Researcher: The target is ribosomal RNA large subunit methyltransferase H from Bacillota: MKITIVCAGKIKEKYLRDGIAEYEKRLRPYADLRTIEITEERMKDKPSAAEKTETIRREGERLAAQVPQGAYIIVLDVGGAALSSEELSAKIDHLAVTGESHIVFLIGGPFGLADELRYRADLRLSFSHFTFPHQLIRLFLLEQIYRSFKISRGEPYHL

The starting design is a 64-residue minibinder: SSEEERRKKLAEGIYRKAVAHYKEQHGKEELTKKELREIYQELHPIMIKMLLQEESDEYVRKFQ

Predicted starting complex, target first:
Amino acid sequence: MKITIVCAGKIKEKYLRDGIAEYEKRLRPYADLRTIEITEERMKDKPSAAEKTETIRREGERLAAQVPQGAYIIVLDVGGAALSSEELSAKIDHLAVTGESHIVFLIGGPFGLADELRYRADLRLSFSHFTFPHQLIRLFLLEQIYRSFKISRGEPYHL
Amino acid sequence: SSEEERRKKLAEGIYRKAVAHYKEQHGKEELTKKELREIYQELHPIMIKMLLQEESDEYVRKFQ
């Protein structure tokens, strides 16, 4: 299974880079995992609504450019479906069995994800109705992907 | 152990980052105890799942 995470920006804090790196290491036996970090737009402390909309649009174009044709597209969206870990694991298993060889997860920047990408998605996924910074969403996603493989293989982790 | 220390730093960092994000989004310098509790309650199930590690050979043997 090939899994690509396309996300905005870099991880600046060491504790968070270390956490992400640990889950990436754990995932090596389970999937061909790749992460593509697109450049975030720079923004003033108090951007206007128009400035936020343009930032979302430009970041959306960069994210879209990294999506391979024929991949199954999952977007992280606070308004998306709230799947249990068991439901997410079953989804990934089903995609593998039905011949979907590449899953792409999209994570927007600080102002969110372009609507065009939400509409293109095959699945809109939510971890919480609560809005978290996109760098935390990246960590939470990696943990949930790892948990999905542990569930799928019946390995101890998900208790 | 160093693994426990890393997990503690991660948990503390996640919480601080979520609090800072909430302050920024709501234009606040200080949060009430209720707001802090709400952030913790949303993070708690995610962080508990993330921080529990049951991948030892001893654990596997208990299920055989």

How does it sit?

Modeller: Every structure and outcome here is computed, with nothing measured. The binder's first helix lays L10 against target Y15 and I14 against target L136, L139 and F140, while its K17 forms a salt bridge with target E13. From the second helix, I39, L43 and I46 cover target F130, F132 and F140. In the following loop, M50 reaches target Y23.

Researcher: What does the first step, Y59K, do?

Modeller: Predicted affinity is essentially unchanged. Position 59, in the binder's third helix, makes no lasting target contact as tyrosine or lysine. The starting design stays.

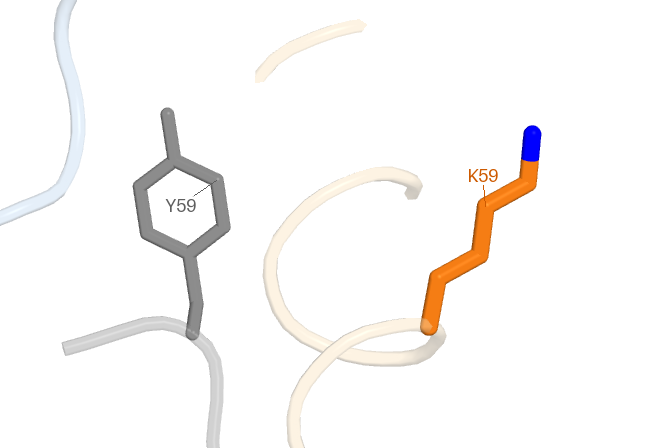
Y59K has no target residue nearby; close-ups show old side chains gray, new ones orange and target residues blue. Each close-up shows one of several predicted models, with close polar atoms joined by dashes; the text goes by what most predictions agree on, which may be fewer bonds.

Researcher: And I14K, in the first helix?

Modeller: Predicted affinity falls sharply, and the variant cannot be placed reliably. Isoleucine rests on target L136, L139 and F140, where burying a charge is probably costly.

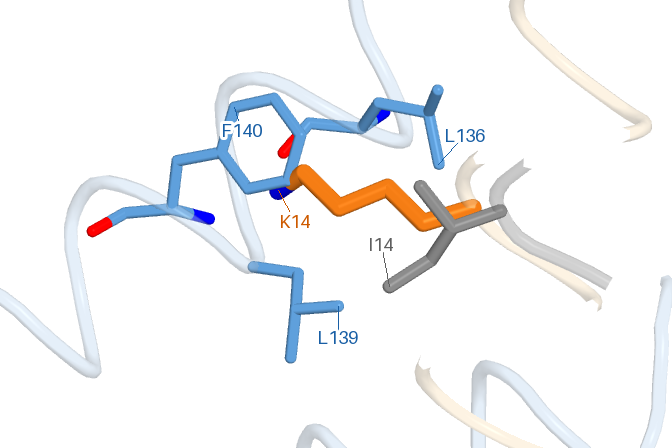
I14K beside target L136, L139 and F140.

Researcher: What about R6K/I39F?

Modeller: The pair is computed to be about neutral. Binder R6 lies near the like-charged target R26, whereas K6 has no persistent contact. F39 keeps isoleucine's contact with target F130 and adds F132. Despite these apparent gains, neither substitution is kept.

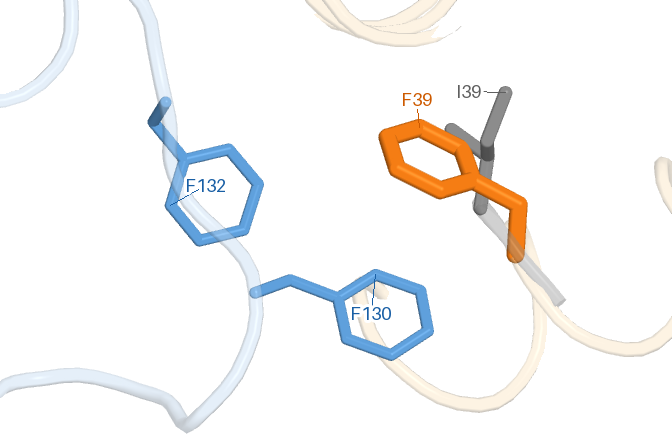
I39F with target F130 and F132.

Researcher: How does I48P/M50F fare in the loop?

Modeller: It is predicted to improve binding and becomes the best design so far. P48 settles on target Y23, where isoleucine had no stable contact. F50 meets target L159, giving up methionine's contacts with L139, F140 and E143. Binder H21 also gains a hydrogen bond to target T131. Proline may stiffen the rearranged loop, but this step cannot divide the credit.

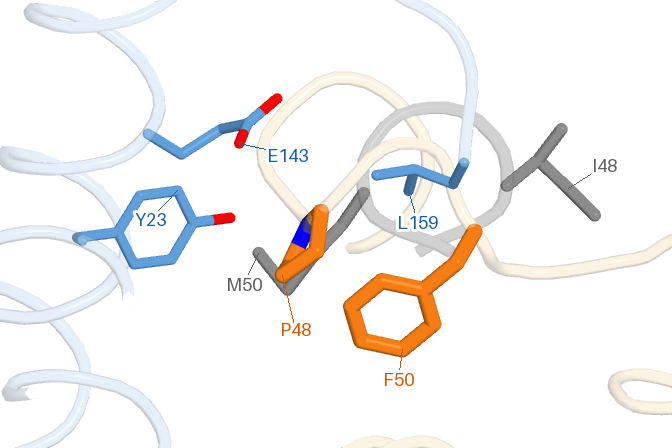
I48P/M50F with target Y23, E143 and L159.

Researcher: On that design, what does K17G/I46R do?

Modeller: It is computed to be strongly unfavorable. Glycine loses the salt bridge to target E13 and most of lysine's packing, and may loosen the helix. R46 hydrogen-bonds to the backbone of target F127, but brings a charge to where isoleucine sat among F127, F132 and F140. Either substitution could be responsible.

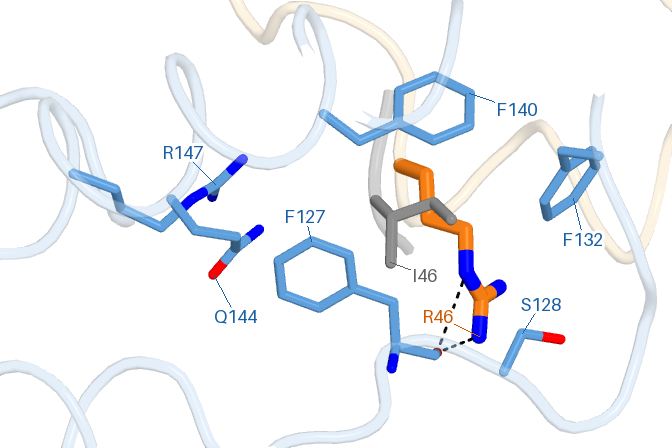
I46R with target F127, S128, F132 and F140.

Researcher: And K17E alone?

Modeller: Predicted affinity rises, making this the best design so far. Glutamate gives up the salt bridge to target E13 and the packing on L16, P133 and Q135, retaining only L136. Elsewhere, binder K49 gains a backbone hydrogen bond to target Y157. The local contacts don't explain the gain, but the salt bridge appears dispensable.

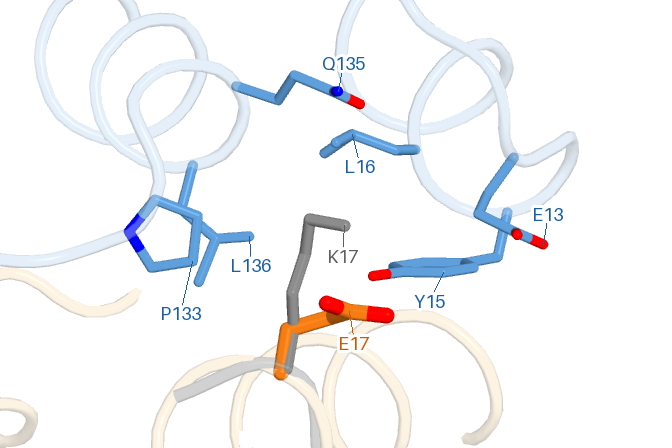
K17E with target E13, L16, P133, Q135 and L136.

Researcher: What happens with I14F/R16Q?

Modeller: Predicted affinity drops steeply, with no dependable placement. Binder I14 fits against target L139 and F140, while R16 only grazes target Y15. A phenyl ring may be too bulky there, though the substitutions aren't separated.

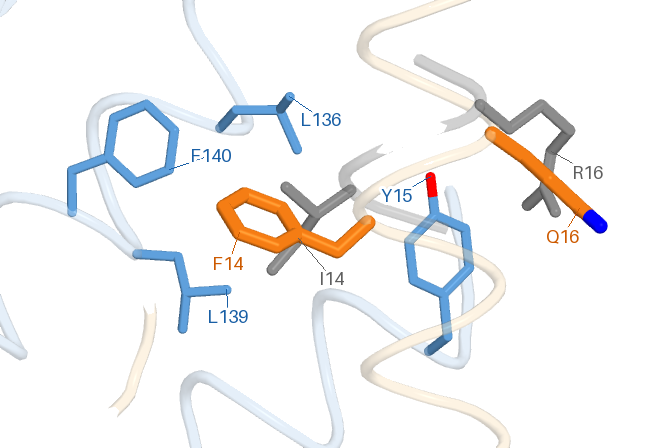
I14F/R16Q with target Y15, L136, L139 and F140.

Researcher: What about M47K, in the loop?

Modeller: It is predicted to impair binding severely, leaving the position on the target uncertain. Methionine's backbone hydrogen-bonds to target R147, which lysine's could also do, so that contact doesn't explain it. A positive charge near the arginine might be unwelcome.

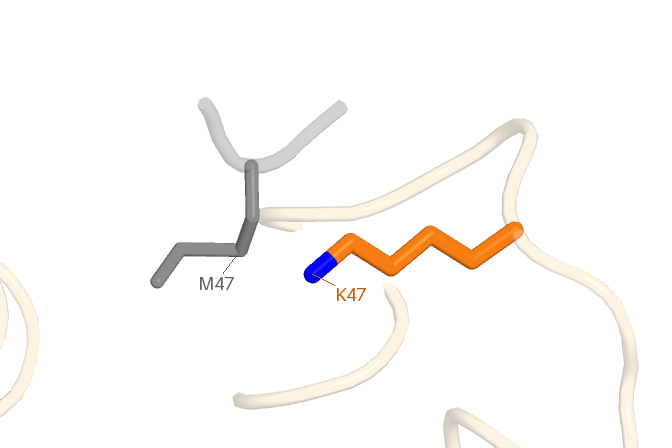
M47K, with no target residue close enough to draw.

Researcher: And R16Y?

Modeller: Predicted affinity falls. Arginine's glancing contact with target Y15 disappears, and tyrosine finds no partner. So small a contact hardly accounts for the result; the aromatic ring may simply suit this helix position less well.

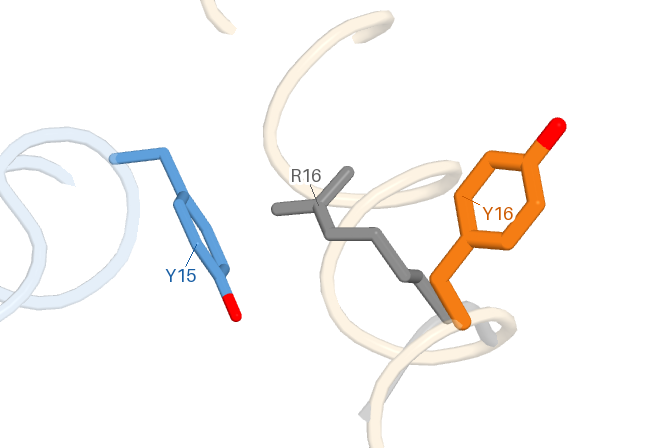
R16Y near target Y15.

Researcher: What if F50M restores the methionine?

Modeller: That is computed to be unfavorable. Both side chains touch target E22, Y23, R26 and Y157, but methionine trades L159 for Y146, and binder M47 loses its hydrogen bond to target R147. This suggests phenylalanine contributes in its own right, perhaps by supporting the loop with its rigid ring.

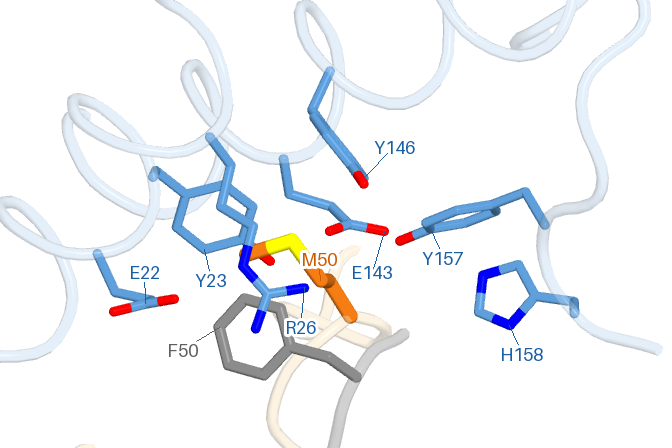
F50M with target E22, Y23, R26, Y146 and Y157.

Researcher: How does I46T do, in the second helix?

Modeller: Predicted affinity plunges, and no convincing complex emerges. Isoleucine nestles among target F127, F132 and F140. Threonine is also branched, but smaller and polar, so it probably serves that aromatic patch poorly.

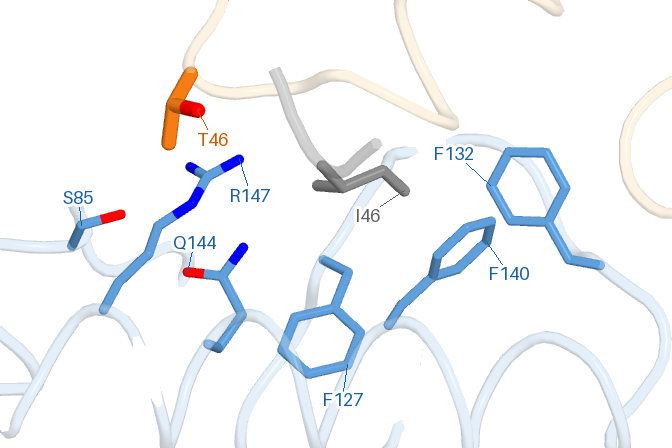
I46T with target F127, F132 and F140.

Researcher: And K9Y, in the first helix?

Modeller: It is predicted to impair binding. Tyrosine lies against target Y15, which lysine only brushes, but binder E17 now sits near the like-charged target E13. Whether that explains the loss is unclear; added packing evidently need not help.

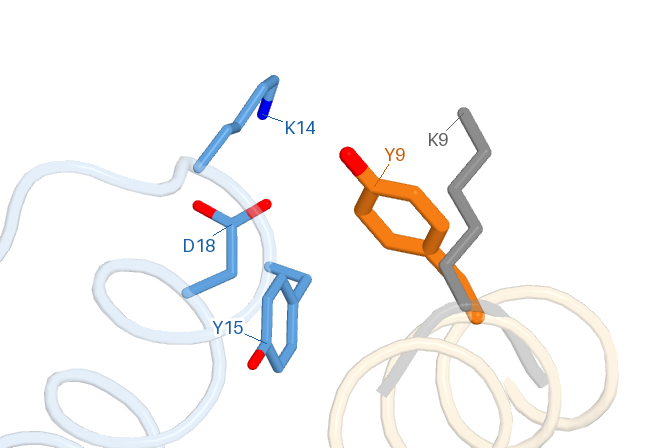
K9Y with target K14, Y15 and D18.

Researcher: What does E42D do?

Modeller: Predicted affinity declines. Aspartate retains glutamate's hydrogen bond to target S128 and its contact with F130, but binder I39 slips off F130. The shorter side chain may keep that bond at the cost of shifting the second helix.

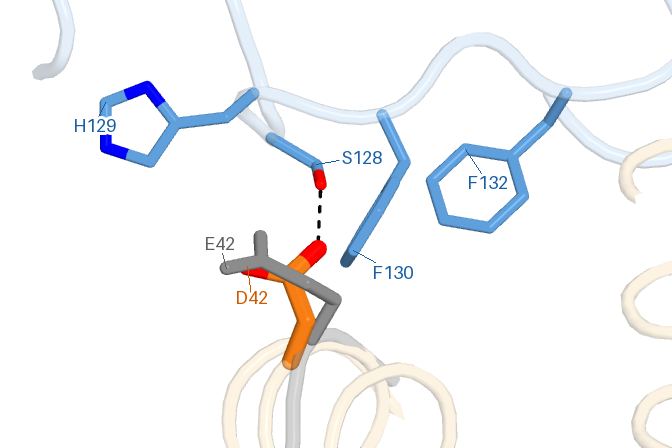
E42D with target S128 and F130.

Researcher: What about R7I/I46V?

Modeller: Together they are computed to be highly unfavorable. I7 loses arginine's proximity to the like-charged target R26, but also its packing on L159. V46 still touches target F127 and F140 but no longer reaches F132. An underfilled patch would agree with I46T, although R7I may share the blame.

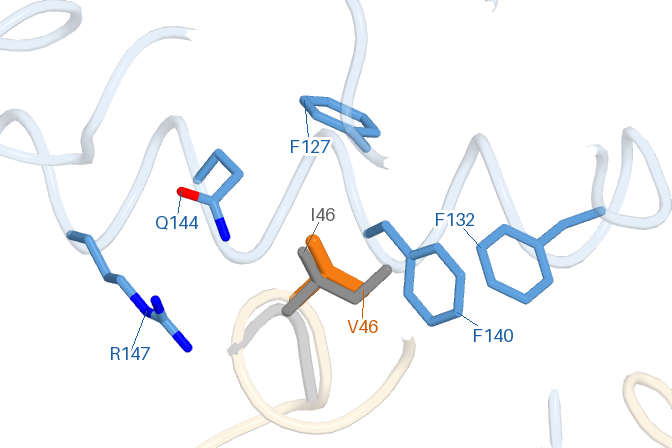
I46V with target F127, F132 and F140.

Researcher: And H21Q, in the first helix?

Modeller: Predicted affinity falls a long way. Glutamine stays against target F132 and P133 but loses histidine's hydrogen bond and packing with T131. Binder L10, P48 and K49 also lose contacts. The ring probably combines a flat surface with a well-aimed polar group in a way flexible glutamine cannot.

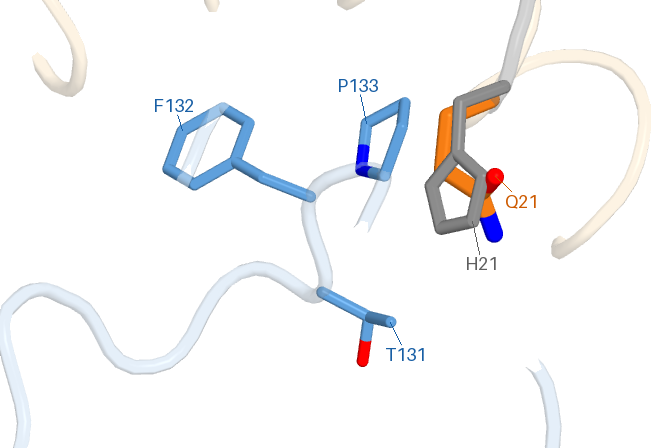
H21Q with target T131, F132 and P133.

Researcher: What comes of P45N, in the second helix?

Modeller: It is predicted to improve binding and is kept. Proline's backbone hydrogen bond to target R147 goes, and asparagine has no lasting contact. The neighbors rearrange: binder I46 gains a backbone hydrogen bond to target Q144, and M47 leaves R147 and takes over from P48 on target Y23. Removing proline's constraint plausibly lets this stretch settle better.

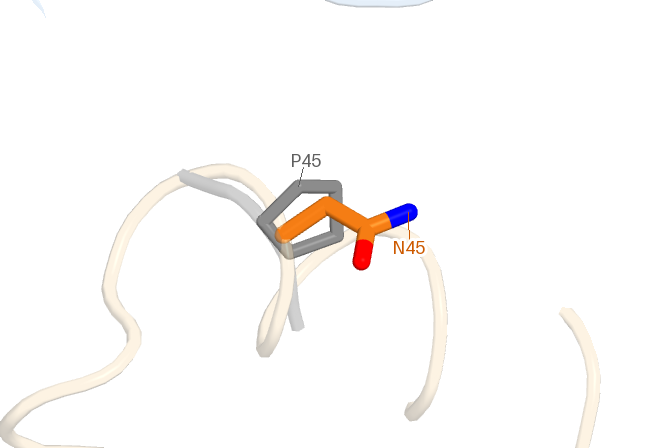
P45N, with no target residue close enough to draw.

Researcher: Which design is best overall?

Modeller: That one, carrying K17E/P45N/I48P/M50F: SSEEERRKKLAEGIYREAVAHYKEQHGKEELTKKELREIYQELHNIMPKFLLQEESDEYVRKFQ

Its predicted affinity is far above the starting design's, and its interface is modelled with confidence.

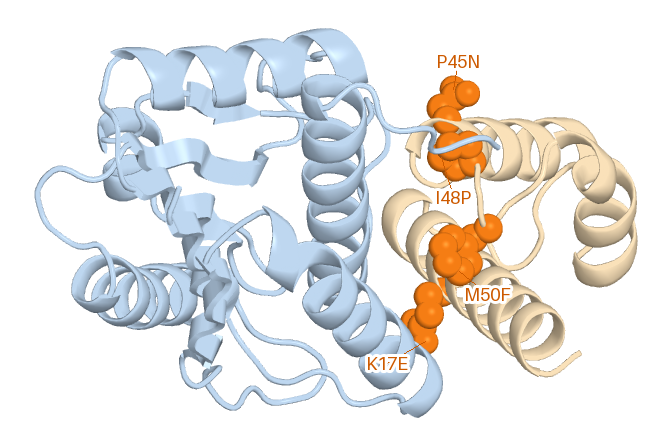
The final complex, with the target pale blue, the binder pale orange and the substituted side chains as orange spheres.

Researcher: So what does this target want from a binder?

Modeller: The predictions favor well-fitted nonpolar side chains at the center: binder I14 on target L136, L139 and F140; I46 among target F127, F132 and F140; and M47, which ends up on target Y23, L139, F140 and E143. Binder L10, A18, Y22, I39 and L43 extend this surface, though most go untested. Around it, they favor histidine at 21 for target T131 and glutamate's reach at 42 for target S128.

They also prefer glutamate to lysine at 17, asparagine to proline at 45, and P48 with F50 in the loop. Those last three make no steady contact in the final model, so they may act through shape, while binder K49 lies on target Y157, H158 and L159.

The predictions argue against lysine at 14 or 47, threonine at 46, and tyrosine at 9 or 16. Extra bulk at 14 and arginine or valine at 46 are also suspect, though seen only alongside other substitutions.